# Antibody Fv Recognition of Threonine-Phosphate Decarboxylase

The target is threonine-phosphate decarboxylase from Eubacteriales.

Target sequence (residues cited without a prefix): MKILGKQPSREKCAESGWFATDYLLDAPIDKAFILSLRPLGSFVYLDMLKEPFFKIENDYYMIKGVQGKDYFRIAVHGKHEDELQRLEEFLYSGQKKE

Starting Fv (heavy chain H: and light chain L:, each numbered sequentially): VH: QVQLQESGPGLVKPSETLSLTCTVSGSRVSWDIWHWVRQAPGKGLEWLGVIASGEGTYYNTPFTSRLTISVDTSKNQFSLKLSSVTAADTAVYYCARGKGYAIDHWGQGTLVTVSS VL: EIVLTQSPDFQSVTPKEKVTITCRASQSVSSRLHWYQQKPDQSPKLLIKHASTLASGIPSRFSGSGSGTDFTLTINSLEAEDAATYYCQQFYSAPLTFGQGTKLEIK

Structure prediction before any mutation:
Amino acid sequence: MKILGKQPSREKCAESGWFATDYLLDAPIDKAFILSLRPLGSFVYLDMLKEPFFKIENDYYMIKGVQGKDYFRIAVHGKHEDELQRLEEFLYSGQKKE
Amino acid sequence: QVQLQESGPGLVKPSETLSLTCTVSGSRVSWDIWHWVRQAPGKGLEWLGVIASGEGTYYNTPFTSRLTISVDTSKNQFSLKLSSVTAADTAVYYCARGKGYAIDHWGQGTLVTVSS
Amino acid sequence: EIVLTQSPDFQSVTPKEKVTITCRASQSVSSRLHWYQQKPDQSPKLLIKHASTLASGIPSRFSGSGSGTDFTLTINSLEAEDAATYYCQQFYSAPLTFGQGTKLEIK
Repeated sequence: MKILGKQPSREKCAESGWFATDYLLDAPIDKAFILSLRPLGSFVYLDMLKEPFFKIENDYYMIKGVQGKDYFRIAVHGKHEDELQRLEEFLYSGQKKE
Repeated sequence: QVQLQESGPGLVKPSETLSLTCTVSGSRVSWDIWHWVRQAPGKGLEWLGVIASGEGTYYNTPFTSRLTISVDTSKNQFSLKLSSVTAADTAVYYCARGKGYAIDHWGQGTLVTVSS
Repeated sequence: EIVLTQSPDFQSVTPKEKVTITCRASQSVSSRLHWYQQKPDQSPKLLIKHASTLASGIPSRFSGSGSGTDFTLTINSLEAEDAATYYCQQFYSAPLTFGQGTKLEIK
């Protein structure tokens, strides 16, 4: 599973200065991908829903998505863009080859 | 801080639809997990269902045919509709935020009485 | 559906005493159990997460233990403000279920 690209999310953030980015994937999000995010923060995985929801949150950013979708979303405050870059490095280095 | 406030009619006639709205501040409904829980007078807590990010729902088994939980992101609200109510649906209804399945913020509760 | 049975249903207690409340699950829930406190005429409040982890802002006199089917909530030195009804809740499988509650009153 690889990140094909990213684009600004149209989802409105609750707090001023936060922005969201959608990360497009080459395959549907699976359980292995979701579990690989567990080290990044407070981990929520509602695996009993028809479309399982996941969310990871820490002091710098929030990640959310739905198992089976081909994208996920990250929200970050503009003053923490360096933490977003660190997260992106983790995501790219931790991605499975194809 | 996250704050939750229930609103809706306190009295509903039998066979009609109970409709409640939860107004959220301090968080976006699209980024959190939202529960409805009820408590009949003098009784314990009963979980009704959950909606995650306006996309995924799960309803408690007795309610699967009568319950709808939905999100209105433009108003930062989520809602409960329970159709075909009877006196057994008389309860205090709580809206709540979950950190996953841990319900860490609760509304004040609103009593809904089902009576003719 | 997983049934949670609490014991006792009701207990009259004296301040500074140690109080123990039990919750028994109809099948193993591992450590996927939370405890809530509901004071009279108030909304419930999260007390213990994952059987044993205190929720934010909860006094250290509260503790939880157990795994599998048998869980215990302990109040090591009861204070008058602890008069409330206590509920366990499992999150091992949907639907989420609560115990019937244990009411503590001050003598």

Everything said here about structure and binding comes from computational prediction rather than measurement.

## 1. H:Gly56→Tyr

With H:Gly56→Tyr, the Fv is predicted to bind more loosely than the start, which remains the working design. This CDR-H2 glycine has no steady target contact, and the mutant cannot be placed reliably on the target. An aromatic ring may be too bulky here, but no contacts confirm this.

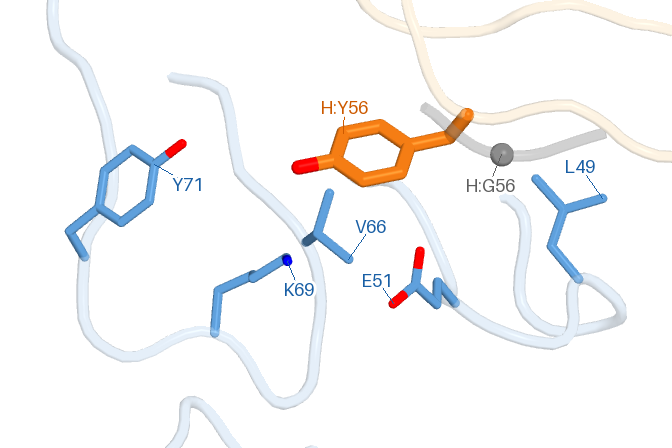
H:Gly56→Tyr near Glu51, Val66 and Tyr71, with the old side chain gray, the new one orange and target residues blue. Here and below, any dashes link polar atoms that lie close in one sampled model; the text goes by what most predictions agree on, which may be fewer bonds.

## 2. H:Tyr101→Phe + L:Ser93→Val

Versus the working design, H:Tyr101→Phe + L:Ser93→Val is predicted to be an equally good binder and is not kept. Either ring in CDR-H3 lies against Leu46 and Met48, suggesting that the hydroxyl adds little in this setting. In CDR-L3, valine only grazes Met48, as serine does.

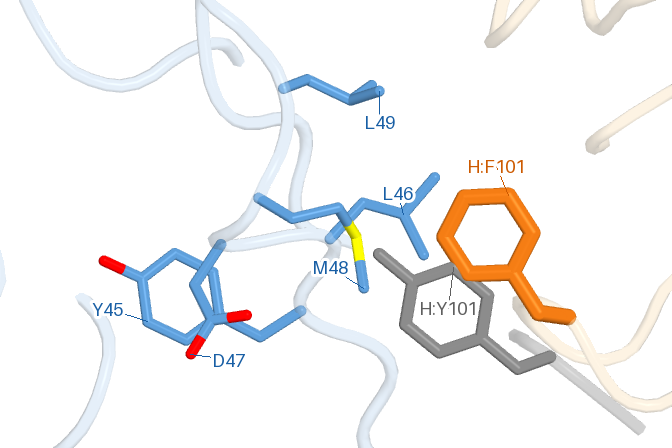
H:Tyr101→Phe beside Tyr45, Leu46 and Met48.

## 3. H:Gly26→Asn + H:Arg28→Tyr

For H:Gly26→Asn + H:Arg28→Tyr, computed affinity stays about level, and neither CDR-H1 change is retained. Arginine rests on Cys13 and Ala14, whereas tyrosine covers Ala14, Glu15 and Met62. Asparagine gives up glycine's faint contact with Glu15, and H:Trp31 loses its hydrogen bond to Glu11, so gains and losses may cancel.

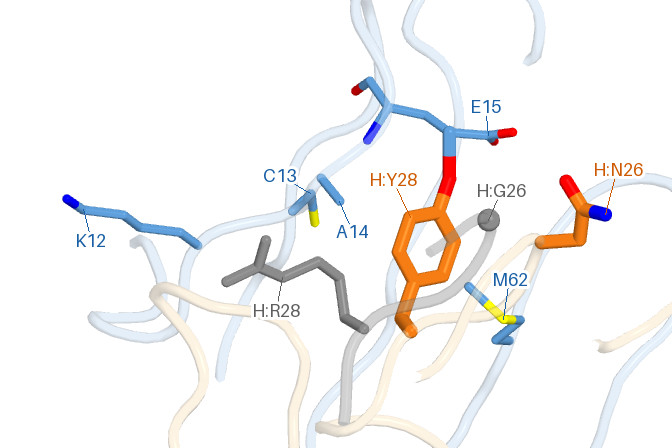
H:Gly26→Asn + H:Arg28→Tyr near Cys13, Ala14, Glu15 and Met62.

## 4. H:Arg28→Leu + H:Gly100→His

With H:Arg28→Leu + H:Gly100→His, the Fv is predicted to bind far more loosely, and the pair is dropped. In the working design, the arginine meets Cys13 and Ala14 while the CDR-H3 glycine skims Val44 and Leu46. The mutant yields no trustworthy complex. Since position 28 accepts tyrosine, crowding by histidine is a plausible cause, though neither change is tested alone.

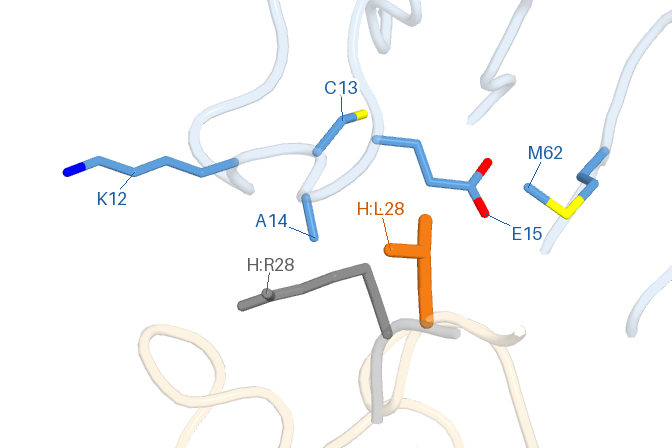
H:Arg28→Leu near Cys13, Ala14 and Glu15.

## 5. H:Ser27→Asn

Compared with the working design, H:Ser27→Asn is expected to bind about equally well and is set aside. The CDR-H1 serine brushes Ala14, while asparagine finds no lasting partner. Hydrogen bonds from H:Trp31 to Glu11 and from H:Ser53 to Lys64 disappear without evident cost.

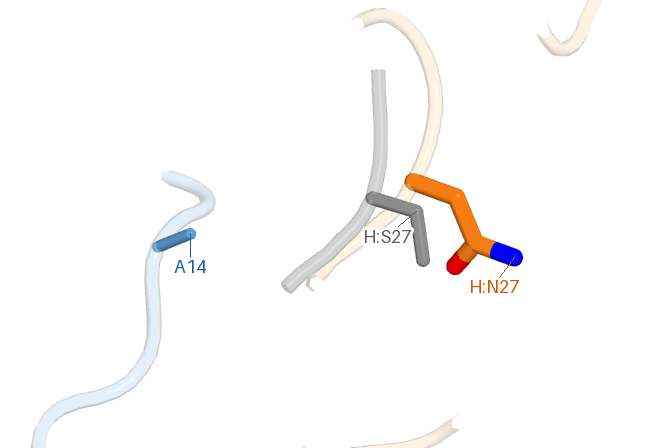
H:Ser27→Asn beside Ala14.

## 6. H:Ser27→Ile

H:Ser27→Ile leaves predicted affinity essentially flat, so serine stays. Isoleucine also fails to engage Ala14. Elsewhere, H:Tyr58 gains contact with Leu49 and H:Arg28 leaves Cys13. With polar and hydrophobic replacements faring alike, position 27 appears peripheral.

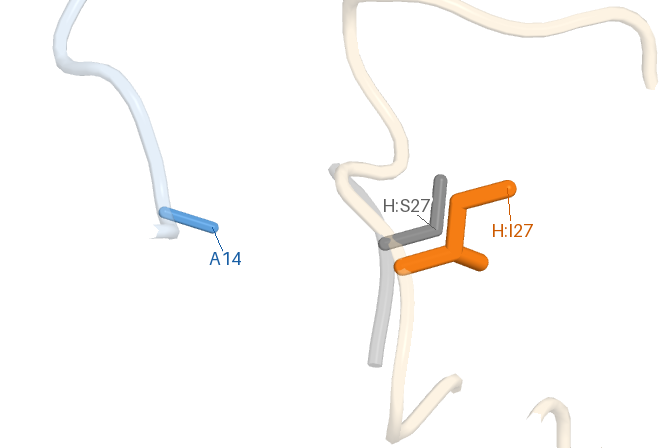
H:Ser27→Ile beside Ala14.

## 7. H:Ser53→Gly

With H:Ser53→Gly, the Fv is predicted to bind far more tightly, and this mutant becomes the working design. The CDR-H2 serine sits against Phe53 and hydrogen-bonds to Lys64, whereas glycine only grazes them. H:Arg28 also loses contact with Cys13. These losses do not explain the gain. Glycine may relieve crowding or permit a backbone conformation that is unfavorable for serine.

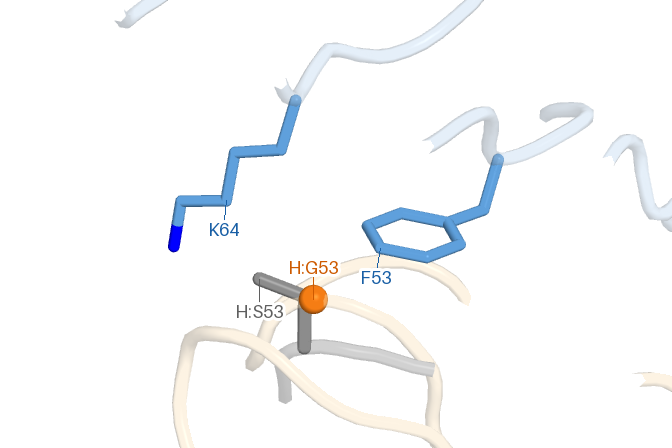
H:Ser53→Gly beside the target's Phe53 and Lys64.

## 8. L:Phe91→Glu

Versus the working design, L:Phe91→Glu is modelled as an equally good binder and is not adopted. Both side chains reach from CDR-L3 only to the edge of Met48. That a charge can replace the ring so harmlessly suggests that phenylalanine contributes little here.

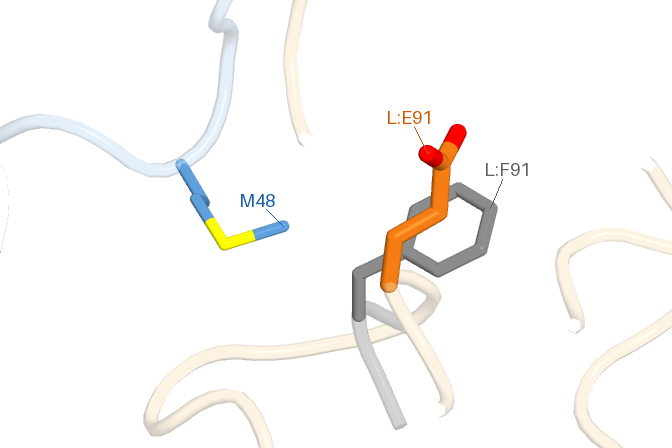
L:Phe91→Glu beside Met48.

## 9. H:Tyr58→Gln

For H:Tyr58→Gln, predicted affinity rises, and the change is carried forward. Glutamine preserves this CDR-H2 position's contact with Leu49 and adds a hydrogen bond to the Lys50 backbone, a role suited to its flexible, amide-tipped side chain.

Neighboring contacts shift as well. H:Tyr101 now lies against Tyr45 and hydrogen-bonds to its backbone instead of that of Met48. L:Arg32 gains a salt bridge to Asp47, while L:Ala94 eases away from Met48. The benefit may be spread across this rearrangement.

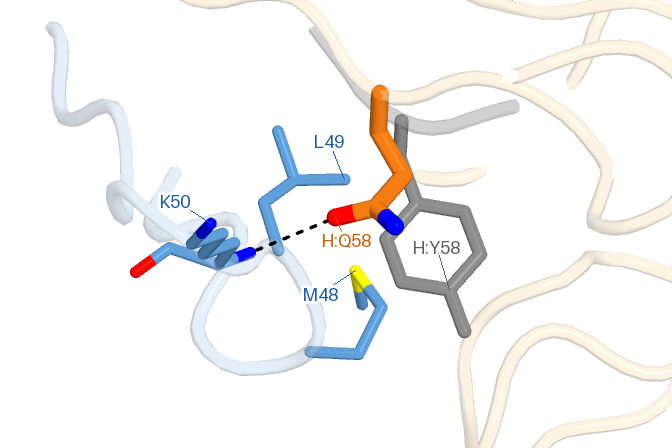
H:Tyr58→Gln beside Met48, Leu49 and Lys50.

## 10. H:Gly53→Ile + L:Ala94→Val

With H:Gly53→Ile + L:Ala94→Val, predicted binding is far looser, and the working design stands. Isoleucine presses against Phe53 and Lys64, and valine in CDR-L3 meets Met48 more fully than alanine does. However, the backbone hydrogen bond that glycine makes to Lys64 in the current working design is lost, along with the H:Glu55 salt bridge to Arg73 and the H:Gln58 bond to Lys50. Bulk at H:53 probably displaces CDR-H2, consistent with glycine outranking serine, although valine may share the blame.

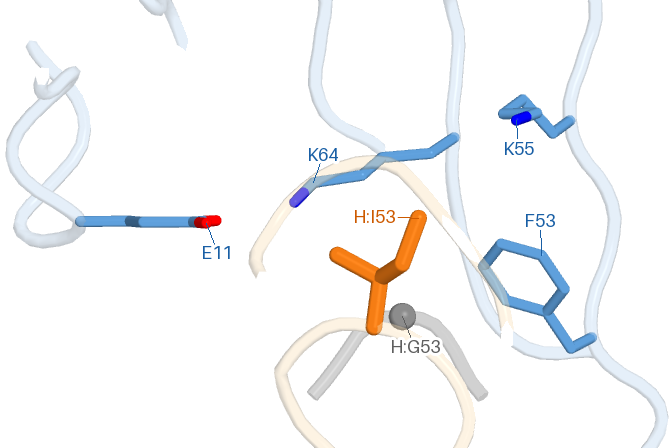
H:Gly53→Ile among the target's Glu11, Phe53, Lys55 and Lys64.

## 11. H:Arg28→Ile

Against the working design, H:Arg28→Ile is predicted to be a comparable binder and is not kept. Arginine here forms a salt bridge with Glu15, while isoleucine makes no steady contact; H:Trp31 gains packing against Glu11. The bridge seems to be worth little, as is common for ion pairs that compete with water.

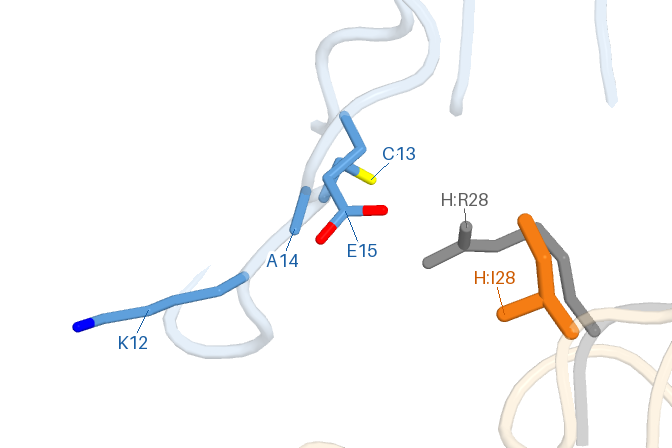
H:Arg28→Ile near Ala14 and Glu15.

## 12. H:Gln58→Val

H:Gln58→Val lowers computed affinity, so glutamine stays. Valine still meets Leu49, but its side chain cannot hydrogen-bond to the Lys50 backbone. H:Gly53 also loses its bond to Lys64, and H:Glu55 its links to Tyr71 and Arg73, although H:Tyr101 regains the Met48 backbone. Since tyrosine, glutamine and valine all reach Leu49, glutamine's advantage probably lies in its well-placed amide.

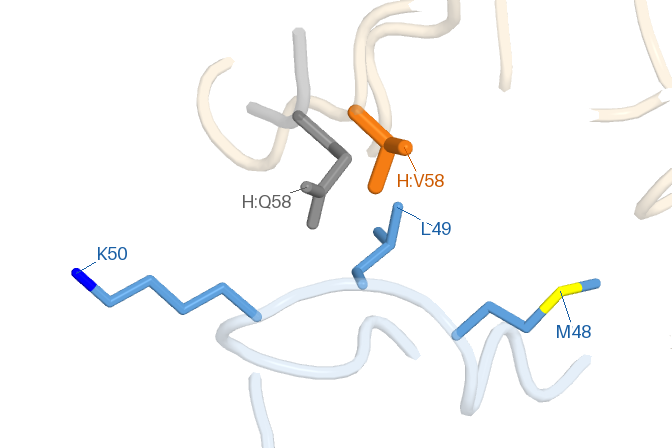
H:Gln58→Val beside Leu49 and Lys50.

## 13. H:Gly56→Val + L:Phe91→Trp

With H:Gly56→Val + L:Phe91→Trp, the Fv is expected to bind more tightly, and both changes enter the working design. Valine settles against Glu51 and Val66, where glycine has no steady partner. Tryptophan's larger ring system spans Leu46, Met48 and Leu49, a hydrophobic patch that phenylalanine scarcely reaches.

The added burial appears to outweigh the loss of H:Glu55's links to Tyr71 and Arg73 and of H:Tyr101's packing against Tyr45. Neither change can be credited separately.

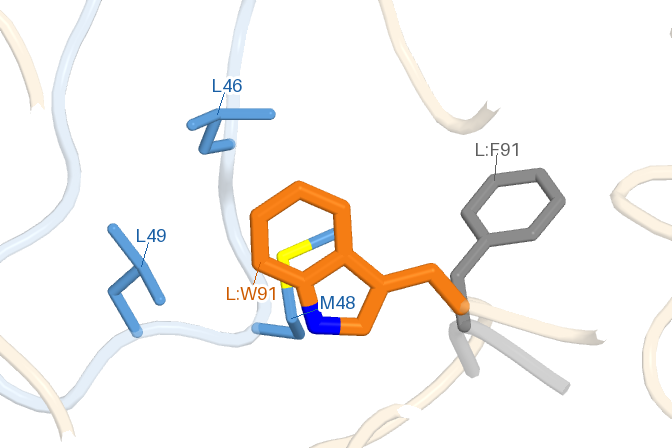
L:Phe91→Trp beside Leu46, Met48 and Leu49.

## 14. H:Trp31→Phe + L:Trp91→Leu

Versus the working design, H:Trp31→Phe + L:Trp91→Leu is predicted to be the weaker binder and is discarded. In CDR-H1, phenylalanine keeps contact with Glu11, Met62, Lys64, Arg73 and Ala75 but misses Ile63 and Ile74. It has no ring NH to donate to Glu11, and the backbone hydrogen bond to Lys55 also goes. Leucine retains Met48 but loses Leu46 and Leu49. Both smaller side chains cover less of the target, and either could account for the decline.

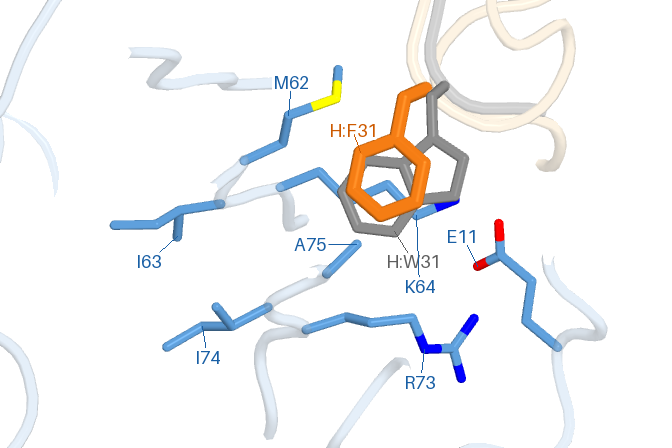
H:Trp31→Phe among Glu11, Met62, Ile63, Lys64, Arg73, Ile74 and Ala75.

## 15. H:Glu55→Leu

For H:Glu55→Leu, modelled affinity holds about steady, and the change is not retained. This CDR-H2 glutamate now only skirts Val66, Lys69 and Tyr71, whereas leucine lies along Lys64, Gly65 and Val66. Meanwhile, H:Trp31 trades Glu11 and Ile63 for Trp18 and Glu57, and H:Asp32 approaches the like-charged Glu57. These shifts may offset the new packing.

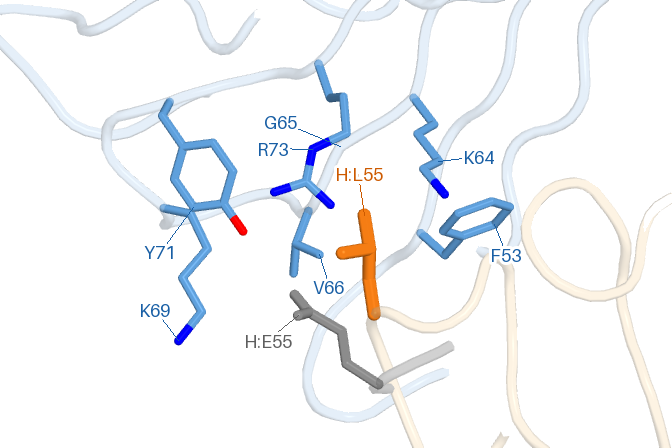
H:Glu55→Leu near Lys64, Gly65, Val66 and Tyr71.

## 16. H:Glu55→Ile

With H:Glu55→Ile, the Fv is predicted to bind much like the working design, which keeps its glutamate. Isoleucine firms up the contact with Val66 without the rearrangements seen with leucine. Extra hydrophobic contact from this position apparently brings little.

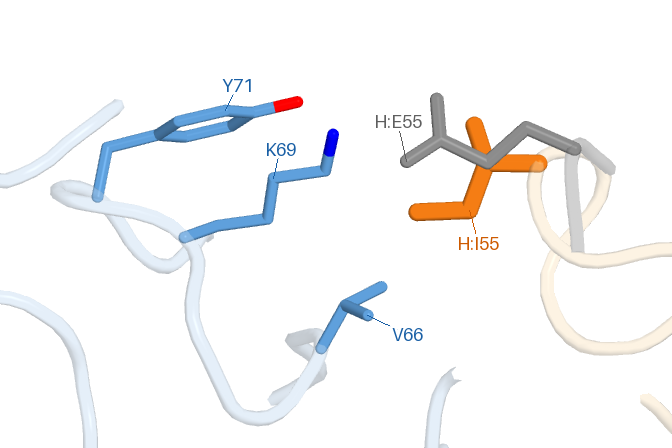
H:Glu55→Ile near Val66, Lys69 and Tyr71.

## 17. H:Arg28→Ser + L:Ser30→Gly

Compared with the working design, H:Arg28→Ser + L:Ser30→Gly is expected to be an equally good binder and is set aside. Serine forfeits only arginine's now marginal contact with Glu15. Neither residue at the CDR-L1 position steadily engages the target, so there seems to be little to lose.

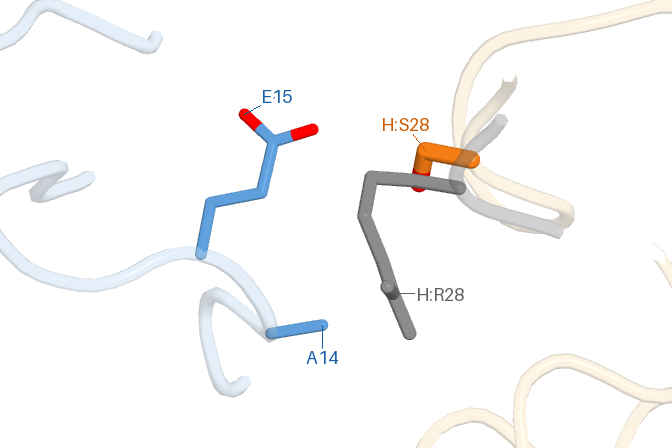
H:Arg28→Ser near Ala14 and Glu15.

## 18. H:Arg28→Lys

H:Arg28→Lys leaves computed affinity about where it is, and arginine stays. Lysine turns a glancing contact with Glu15 into a salt bridge and rests against Trp18 and Met62. The cost of ordering and desolvating a flexible side chain may absorb what these contacts provide.

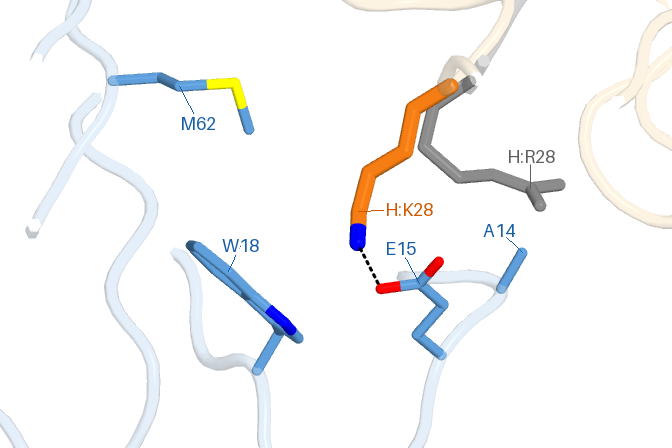
H:Arg28→Lys near Glu15, Trp18 and Met62.

## What the predictions favor

The best design overall is mutant 13, which differs from the start by H:Ser53→Gly + H:Gly56→Val + H:Tyr58→Gln + L:Phe91→Trp. It is predicted to bind far more tightly than the start, and its interface is modelled with confidence.

Final sequence: VH: QVQLQESGPGLVKPSETLSLTCTVSGSRVSWDIWHWVRQAPGKGLEWLGVIAGGEVTQYNTPFTSRLTISVDTSKNQFSLKLSSVTAADTAVYYCARGKGYAIDHWGQGTLVTVSS VL: EIVLTQSPDFQSVTPKEKVTITCRASQSVSSRLHWYQQKPDQSPKLLIKHASTLASGIPSRFSGSGSGTDFTLTINSLEAEDAATYYCQQWYSAPLTFGQGTKLEIK

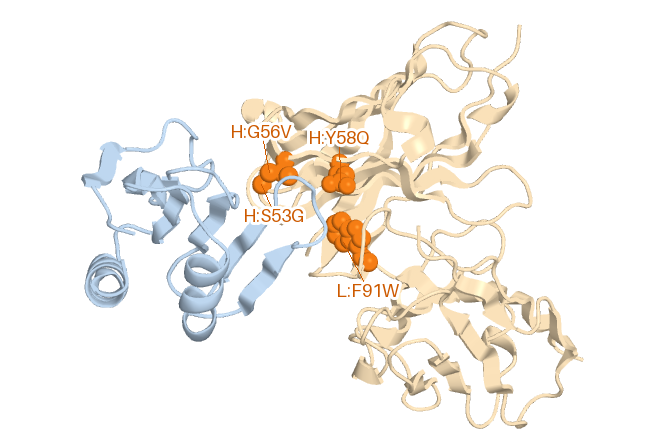
The final complex, with the target pale blue, the binder pale orange and side chains that differ from the start as orange spheres.

The predictions favor large aromatic side chains on two target surfaces. H:Trp31 covers the strand segments Met62–Lys64 and Arg73–Ala75 and hydrogen-bonds to Glu11. Beside it, H:Ser30 bonds to Glu11 and Lys64, and H:Asp32 pairs with Lys55. L:Trp91 and H:Tyr101 cover the hydrophobic patch around Leu46 and Met48, with L:Arg32 meeting Asp47 alongside. H:Ile33 and H:Ala52 add nonpolar contact with Phe53. The roles of H:Ser30, H:Asp32, H:Ile33, H:Ala52 and L:Arg32 rest on modelled contacts alone, since none is varied.

In CDR-H2, the preferred residues are glycine at H:53, where the backbone approaches Lys64, and glutamine at H:58, whose amide can reach the Lys50 backbone. A compact valine at H:56 is favored in combination with L:Trp91.

The predictions argue against a side chain at H:53, tyrosine at H:56 and valine at H:58. They also disfavor shrinking both tryptophans together, and histidine at H:100, at least alongside H:Leu28. The replacements tried at H:27 and H:55, and all the others at H:28, leave predicted binding about the same even when they add contacts, so a new contact alone is poor grounds for keeping a change.